Nanobody mutations against the ribosome-associated protein YbcJ

Target, YbcJ: MATFSLGDHPHVDLCDLMKLEGWVESGAMAKIMISGGHVTVNGVKETRKRCKIVAGQKVEFDGESVTVTA

Starting nanobody (VHH): QVQLVETGGGLVQPGGSLRLSCTASGFTFSSSRMNWVRQAPGKGLEWLSGINALVNYGYYADSVKGRFTISRDNAKNTLYLQMNSLQPDDTAVYFCAKSPRGRDGDPRRIEYFDYWGQGTQVTVSS

Co-folded model of the target and the binder:
């Protein structure tokens, strides 16, 4: 299972997380995928492009997943 | 054994169309992002198009946007490239390639593609 560490940050924007994970080529692509209903957070569809993702949450897109950690 | 086999290349006149196919085996095709890349004579590799694994969404280099269409049939383990309005500059060997999973699967990162076909020749000539 892939993990993403927040380091010293309290959260990460969903669109930024997708870009940093290499799932999309750009933030614009991430926003299209999110608004289109293709992304889930803890198994629930998330359409807010700048949703704040915190430690303990699992994000899924297109058969890939990442769990965010502190 | 991972295998990607391209077919459908050939000779066409300028303005013509071709449809390329890439048949995949040896991996879970339906969970893999797939790509088309070409190499023109004497040139480097040029990424053309990619498609998501489960989300039916294709994306394109500016040079082919509007003329080429990527698609896939996961039941047949086959990737397609419909090429319309072909011009002499489209002459190249065309490859299908698999993106790796995870962070190295960044779209358009040709240097990270983990499996490649042998390619099919497309020649556009009057």
């Amino acid at each position: 299972m892939a993990t993403f560490s927040l380091g010293d940050h309290p959260h990460v924007d969903l669109c930024d997380l997708m870009k940093l994970e290499g799932w999309v080529e750009s933030g614009a692509m991430a926003k299209i995928m999110i608004s289109g209903g293709h992304v889930t957070v803890n198994g629930v569809k998330e359409t807010r492009k700048r949703c704040k993702i915190v430690a303990g949450q699992k994000v899924e897109f297109d058969g890939e997943s990442v769990t965010v950690t502190a | 054994q991972v295998q990607l086999v391209e077919t459908g290349g050939g000779l066409v006149q300028p303005g013509g169309s071709l449809r390329l196919s890439c048949t995949a085996s040896g991996f879970t095709f339906s969970s893999s992002r797939m790509n088309w890349v070409r190499q023109a004579p004497g040139k480097g590799l040029e990424w053309l198009s990619g498609i998501n694994a489960l989300v039916n969404y294709g994306y394109y280099a500016d040079s082919v946007k509007g003329r080429f269409t990527i698609s896939r049939d996961n039941a047949k383990n086959t990737l397609y490239l419909q090429m319309n309005s072909l011009q002499p500059d489209d002459t190249a060997v065309y490859f299908c390639a698999k993106s790796p999973r995870g962070r190295d699967g960044d779209p358009r990162r040709i240097e990270y593609f983990d499996y490649w076909g042998q390619g099919t020749q497309v020649t556009v000539s009057s």

The site on YbcJ takes in the stretch from Leu20 to Glu25, a helical face carrying Met29, Ile32 and Met33, the loop residue His38, and the segment from Phe61 to Glu64. It mixes acidic side chains and exposed backbone with nonpolar surface. The nanobody meets it through CDR2, CDR3 and Arg33 of CDR1.

All structures here are modeled, so read every effect on binding as a prediction, not a measurement. Numbering runs sequentially along each chain and follows no antibody scheme. Every mutation is in the nanobody, and each mutant is built from and compared with the incumbent, the best design up to that point.

1. Changing arginine 103 to tyrosine in CDR3 sends computed binding down. Arg103 forms a salt bridge with target Glu21 and a hydrogen bond to the backbone of target Thr3. The mutant has no reliable pose to inspect, but a rigid, neutral ring is probably a poor substitute for a long, flexible hydrogen-bond donor. The starting design remains the incumbent.

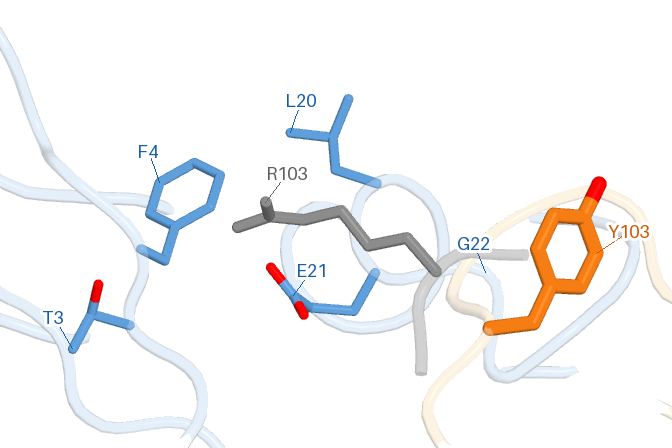
Arginine 103 to tyrosine, overlaid on the earlier pose, with the old side chain gray, the new one orange and target residues, including Thr3 and Glu21, blue. Dashes in these pictures mark polar contacts in a single prediction; the description keeps to bonds found in a majority of the models.

2. With leucine 54 to tyrosine, valine 55 to tyrosine and arginine 103 to asparagine, computed binding goes down. In the incumbent, both CDR2 residues hydrogen-bond to target Asp62 through their backbones, and Val55 rests against target His38. Bulky rings might crowd this turn, while asparagine lacks arginine's reach. The mutant cannot be placed with confidence, so the cause stays open.

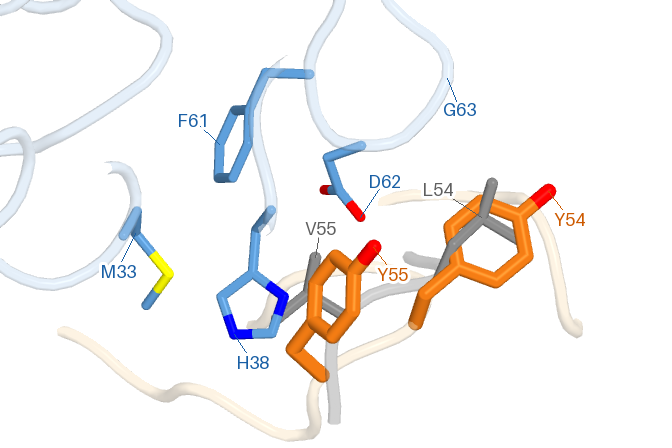
Leucine 54 to tyrosine and valine 55 to tyrosine, near target His38, Phe61 and Asp62.

3. Tyrosine 57 to valine, paired with glycine 105 to glutamine, takes computed binding down. Tyr57 in CDR2 lies against target Met29 and Met33, whereas Gly105 in CDR3 only grazes target Gly22. Methionines pack well against aromatic rings, so losing the ring is a plausible cost, though the mutations are not separated and the new pose is uncertain.

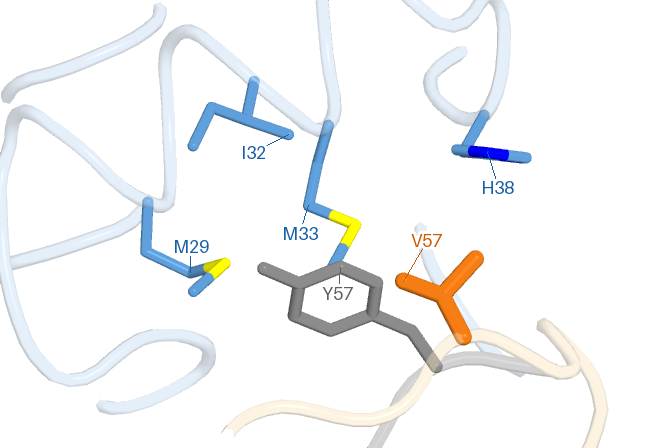
Tyrosine 57 to valine, with target Met29, Ile32, Met33 and His38.

4. This mutant combines arginine 33 to phenylalanine with glycine 102 to histidine, and computed binding goes down. Arg33 donates hydrogen bonds to the backbone of target Gly22 and Trp23, which a phenylalanine side chain cannot do. Gly102 in CDR3 makes a backbone hydrogen bond to target Glu64, which an added side chain might disturb. No dependable pose emerges to test either idea.

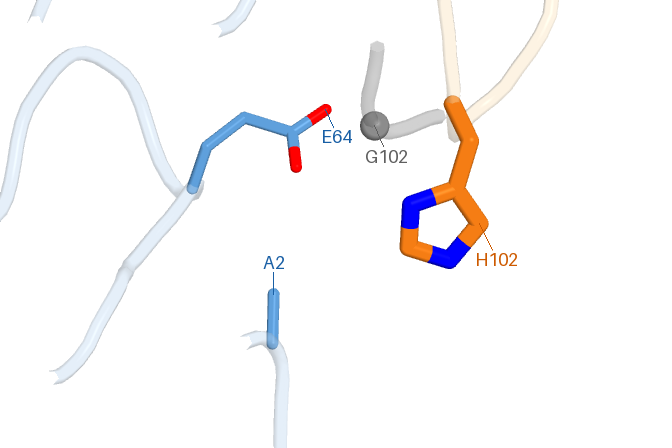
Glycine 102 to histidine, overlaid on the earlier pose beside target Ala2 and Glu64.

5. Valine 55 to isoleucine plus arginine 103 to glycine moves computed binding down. The first adds a carbon beside target His38 and Asp62; the second removes the whole side chain that reaches target Thr3 and Glu21. The latter is chemically more drastic, but with the complex unresolved, neither can take the blame alone.

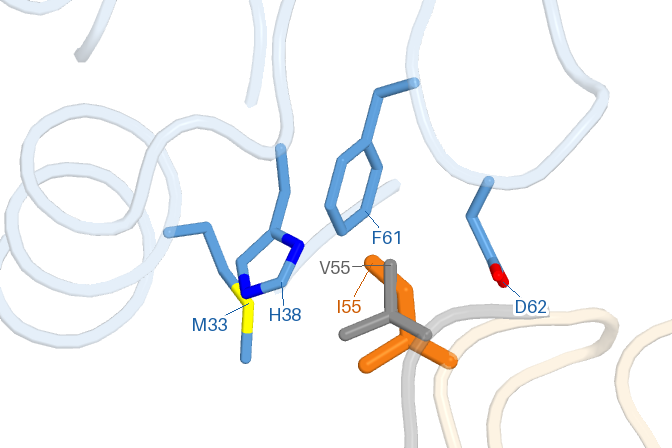
Valine 55 to isoleucine, among target Met33, His38, Phe61 and Asp62.

6. On changing aspartate 106 to leucine in CDR3, computed binding goes up. Asp106 sits against target Gly22, while Leu106 packs against target Val24 and Glu25. The likely benefit is replacing a negative charge near an acidic surface with nonpolar packing. Nanobody Arg103 gives up its salt bridge to target Glu21 and gains a hydrogen bond to the backbone of target Leu20, so that bridge appears dispensable. This mutant becomes the incumbent.

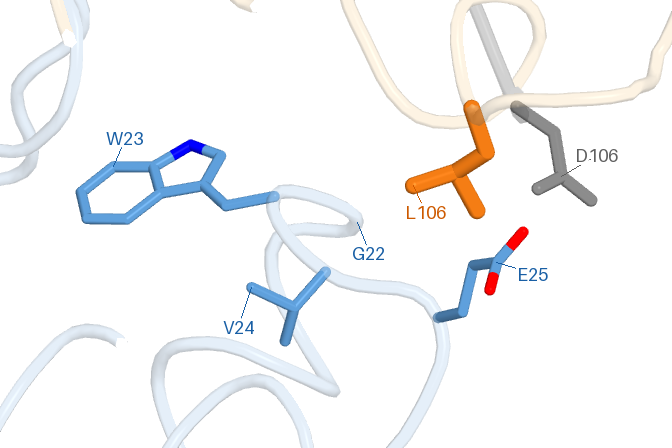
Aspartate 106 to leucine, with the old nanobody overlaid on the new pose near target Gly22, Val24 and Glu25.

7. Leucine 54 to isoleucine, valine 55 to isoleucine and proline 107 to alanine together bring computed binding down. Both isoleucines keep the backbone hydrogen bonds to target Asp62, but Ala107 only brushes target Glu25, where proline packs. Nanobody Leu106 also loses target Val24. Looser CDR3 packing may be responsible, and salt bridges gained to target Glu21 and Glu64 do not rescue the mutant.

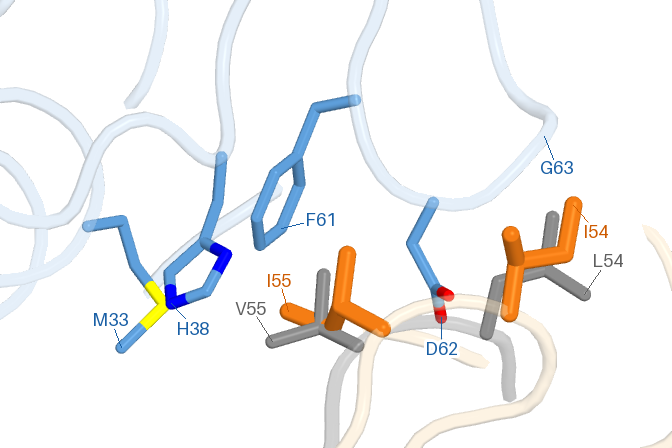
Leucine 54 to isoleucine and valine 55 to isoleucine, beside target His38, Phe61 and Asp62.

8. When alanine 53 to valine comes with leucine 106 to valine and arginine 108 to histidine, computed binding goes down sharply. The Ala53 backbone bonds to target Asp62, Leu106 covers target Val24 and Glu25, and Arg108 here only skims that glutamate. Branching close to the backbone could strain either loop, but there is no trustworthy pose to confirm it.

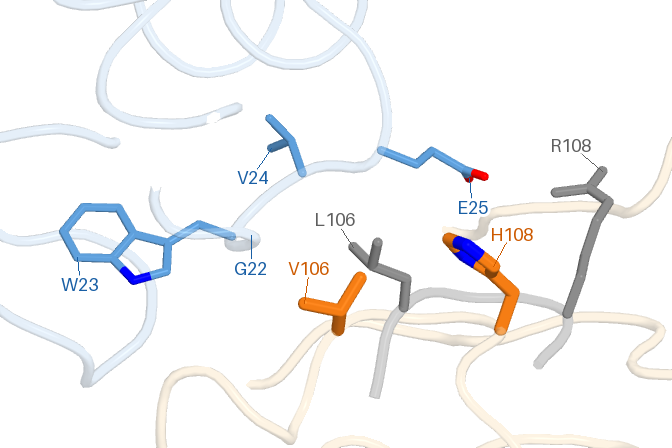
Leucine 106 to valine and arginine 108 to histidine, along target Gly22 to Glu25.

9. Mutating asparagine 52 to phenylalanine in CDR2 pushes computed binding up. Asn52 touches only target Asp62; Phe52 keeps that contact and reaches target Met29, Met33 and Phe61. It seems to fill a hydrophobic patch that the small polar residue leaves unused. CDR3 adjusts too, with Leu106 moving to target Gly22 and Pro107 regaining target Val24. Phe52 joins Leu106 in the incumbent.

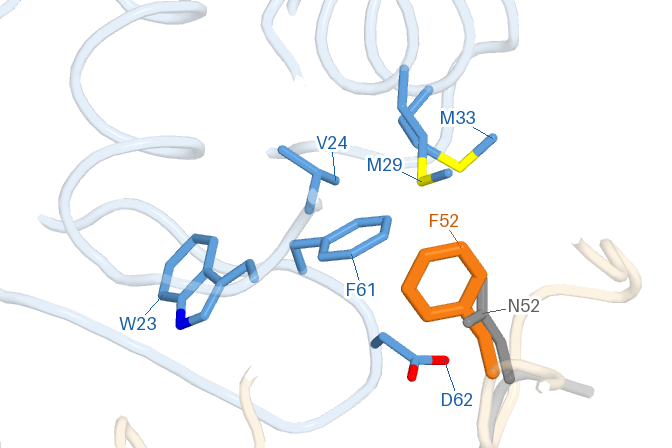
Asparagine 52 to phenylalanine, with target Met29, Met33, Phe61 and Asp62.

10. Phenylalanine 52 to leucine is made alongside aspartate 114 to glutamate, and computed binding goes up. Leu52 retains target Met29, Phe61 and Asp62 but not Met33, so the patch does not require an aromatic residue. Position 114 in CDR3 has no stable target contact before or after. Leucine may fit more comfortably, although the contacts do not explain the gain. Both mutations are carried forward.

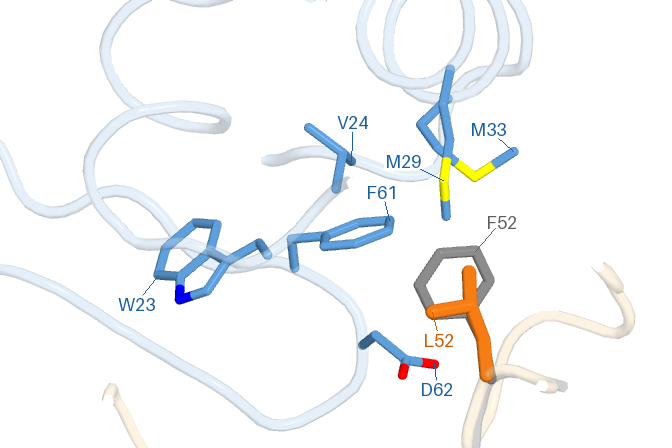
Phenylalanine 52 to leucine, facing target Met29, Met33, Phe61 and Asp62.

11. Tyrosine 57 to isoleucine, on its own, drives computed binding far down. Ile57 touches target Met33 and His38 but loses the tyrosine's contact with target Met29. Nanobody Leu52 also comes off that methionine, and nanobody Tyr59 comes off target Glu25. Hydrophobicity alone seems insufficient: the broad ring probably spans both methionines and helps seat its neighbors.

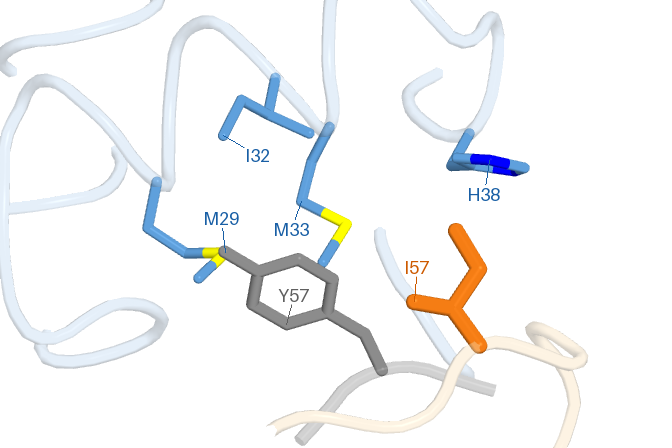
Tyrosine 57 to isoleucine, next to target Met29, Met33 and His38.

12. For the combination of valine 55 to proline, tyrosine 57 to leucine and proline 107 to tyrosine, computed binding goes down steeply. Proline lacks the backbone NH with which Val55 can bond to target Asp62. Leucine removes the ring from the target methionines, and tyrosine adds bulk where Pro107 meets target Gly22, Val24 and Glu25. Any of these could hurt, and the modeled complex is too uncertain to say which does.

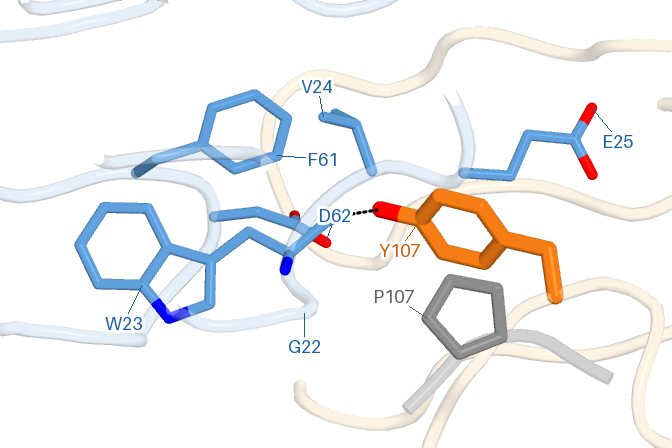
Proline 107 to tyrosine, with target Gly22, Trp23, Val24 and Glu25.

13. Changing tyrosine 57 to aspartate sends computed binding a long way down. No convincing pose remains. A short, charged side chain presumably cannot replace the ring over target Met29 and Met33, and it brings negative charge to an already acidic site.

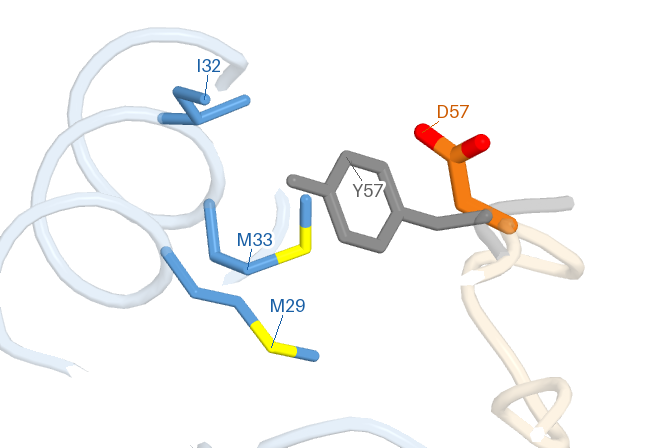
Tyrosine 57 to aspartate, overlaid on the earlier pose by target Met29, Ile32 and Met33.

14. With arginine 33 to histidine in CDR1, computed binding goes down. In this incumbent, Arg33 forms a salt bridge with target Asp62 and a hydrogen bond to the backbone of target Trp23. His33 manages only a hydrogen bond to that aspartate, and nanobody Leu52 loses contact with it. Arginine's length and positive charge both probably matter.

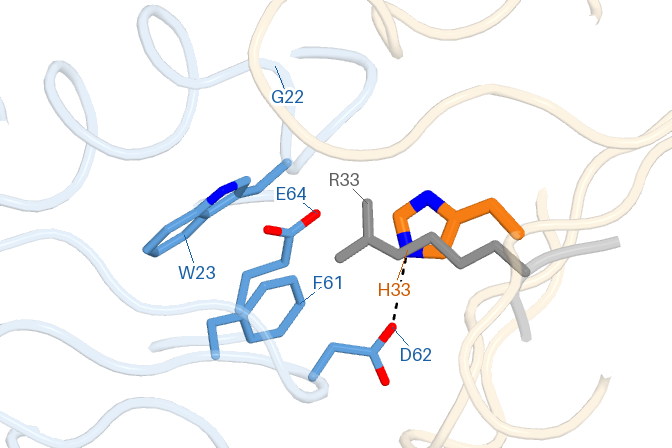
Arginine 33 to histidine, near target Trp23, Asp62 and Glu64.

15. Aspartate 104 to leucine and arginine 108 to serine, both in CDR3, take computed binding down. Asp104 has no lasting target contact, whereas Leu104 reaches target Val24, Glu25 and Met29. However, the Arg108 salt bridge to target Glu25 goes unreplaced, and nanobody Arg33 and Arg103 lose hydrogen bonds to the backbone of target Trp23 and Thr3, respectively. These losses may outweigh the added packing.

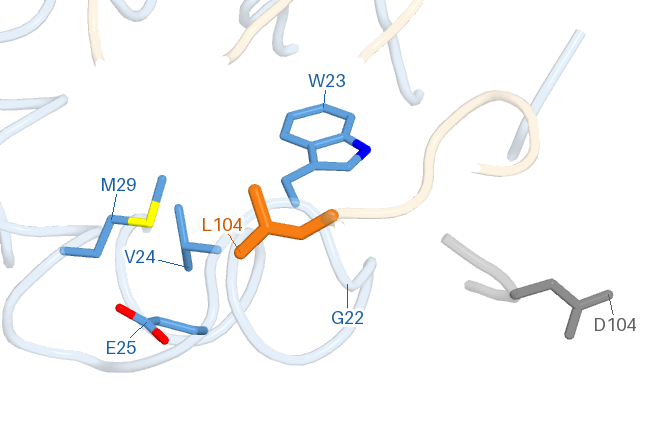
Aspartate 104 to leucine, with the old nanobody overlaid on the new pose by target Val24, Glu25 and Met29.

16. After mutating tyrosine 59 to histidine in CDR2, computed binding goes down. Tyr59 leans on target Glu25 and Met29, while His59 hardly reaches the glutamate and loses the methionine. The smaller, more polar ring likely covers too little of this surface.

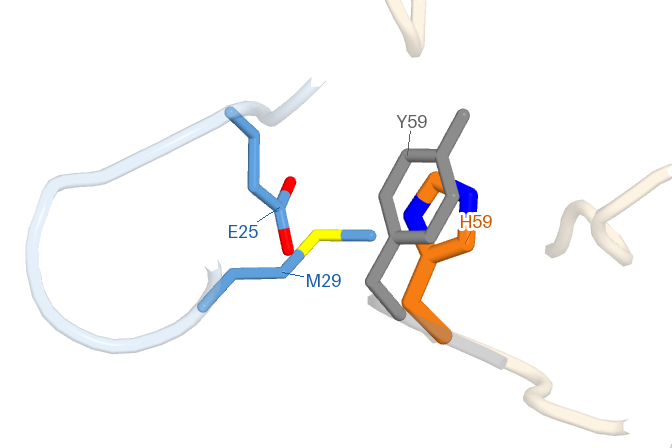
Tyrosine 59 to histidine, beside target Glu25 and Met29.

17. This mutant carries valine 55 to isoleucine, arginine 108 to serine and arginine 109 to asparagine; computed binding goes up. Ile55 keeps valine's contacts and adds target Phe61. Ser108 replaces the salt bridge to target Glu25 with backbone and side-chain hydrogen bonds, while position 109 has no steady partner either way. All three enter the incumbent. Ile55 and Ser108 also occur in rejected mutants, so any benefit from them may depend on the accompanying residues.

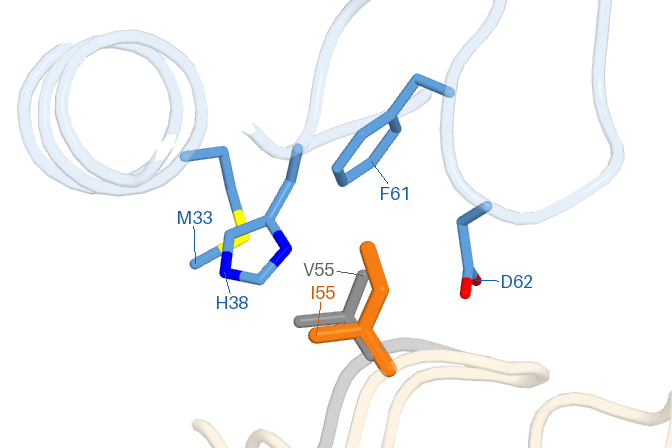
Valine 55 to isoleucine, with target Met33, His38, Phe61 and Asp62.

18. Leucine 52 to tryptophan pulls computed binding far down. Trp52 gains target Val24 and Met33 but loses Met29. Nanobody Tyr59 leaves target Glu25, and nanobody Pro107 leaves target Gly22 and Val24. Since phenylalanine and leucine are both accommodated, the indole is probably too large and displaces neighboring contacts.

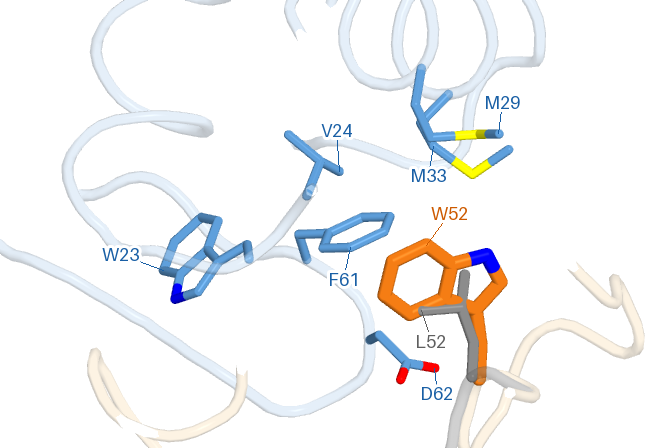
Leucine 52 to tryptophan, among target Val24, Met29, Met33 and Phe61.

19. Pairing serine 99 to glycine with aspartate 104 to leucine moves computed binding up. Leu104, unlike the aspartate, packs against target Trp23, Val24, Glu25 and Met29, and its backbone bonds to that of target Gly22. The pose shifts, with nanobody Arg33 trading the backbone of target Trp23 for that of Asp62 and a salt bridge to Glu64. Position 99 has no steady contact before or after, but glycine may let CDR3 settle differently. Neither mutation is isolated, and both are kept.

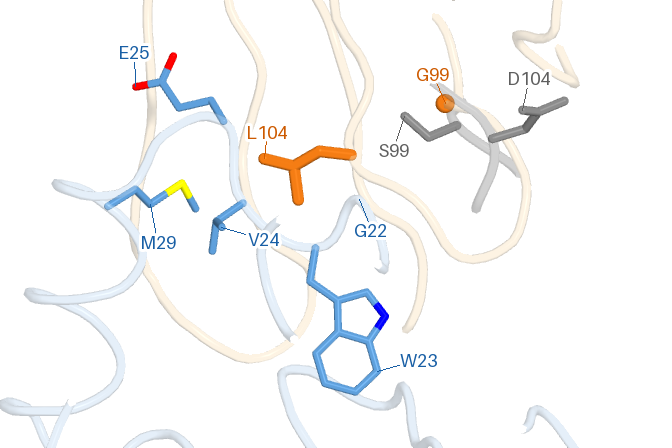
Aspartate 104 to leucine and serine 99 to glycine, with the old nanobody overlaid on the new pose near target Gly22 to Glu25 and Met29.

The best design overall is mutant 19: QVQLVETGGGLVQPGGSLRLSCTASGFTFSSSRMNWVRQAPGKGLEWLSGILALINYGYYADSVKGRFTISRDNAKNTLYLQMNSLQPDDTAVYFCAKGPRGRLGLPSNIEYFEYWGQGTQVTVSS

It differs from the start at Leu52, Ile55, Gly99, Leu104, Leu106, Ser108, Asn109 and Glu114. Its computed binding is far above that of the starting nanobody, and its interface is predicted with confidence.

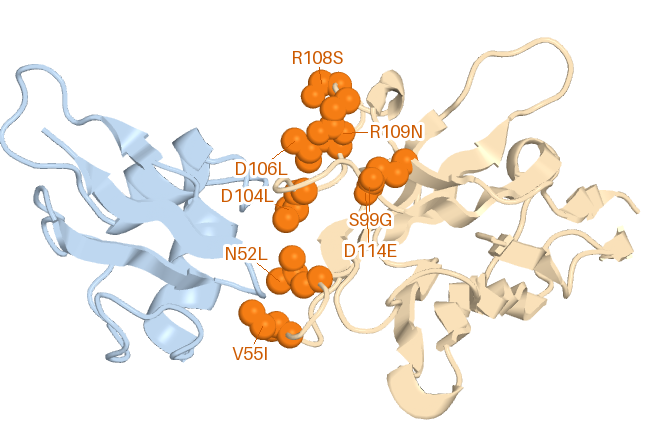
The whole final complex, with YbcJ pale blue, the nanobody pale orange and side chains that differ from the start as orange spheres.

For this target, the predictions favor a CDR2 that covers the hydrophobic patch of YbcJ Met29, Met33 and Phe61 with side chains of suitable size. That means leucine or phenylalanine at nanobody position 52, valine or isoleucine at 55, and tyrosine at 57 and 59. The backbone of positions 53 to 55 should stay available to hydrogen-bond with target Asp62.

They also favor arginine at nanobody positions 33 and 103, where it can reach target carboxylates or backbone oxygens. Along target Gly22 to Glu25, the preferred CDR3 has leucine in place of aspartate at 106 and retains Pro107. Leu104 and Ser108 suit that stretch in the final model, though their support comes only from combinations.

The changes predicted to cost most on their own are tryptophan at 52 and isoleucine or aspartate at 57. Histidine at 33 or 59 and tyrosine at 103 are also disfavored. Be wary of any new contact that comes at the expense of the packing around it.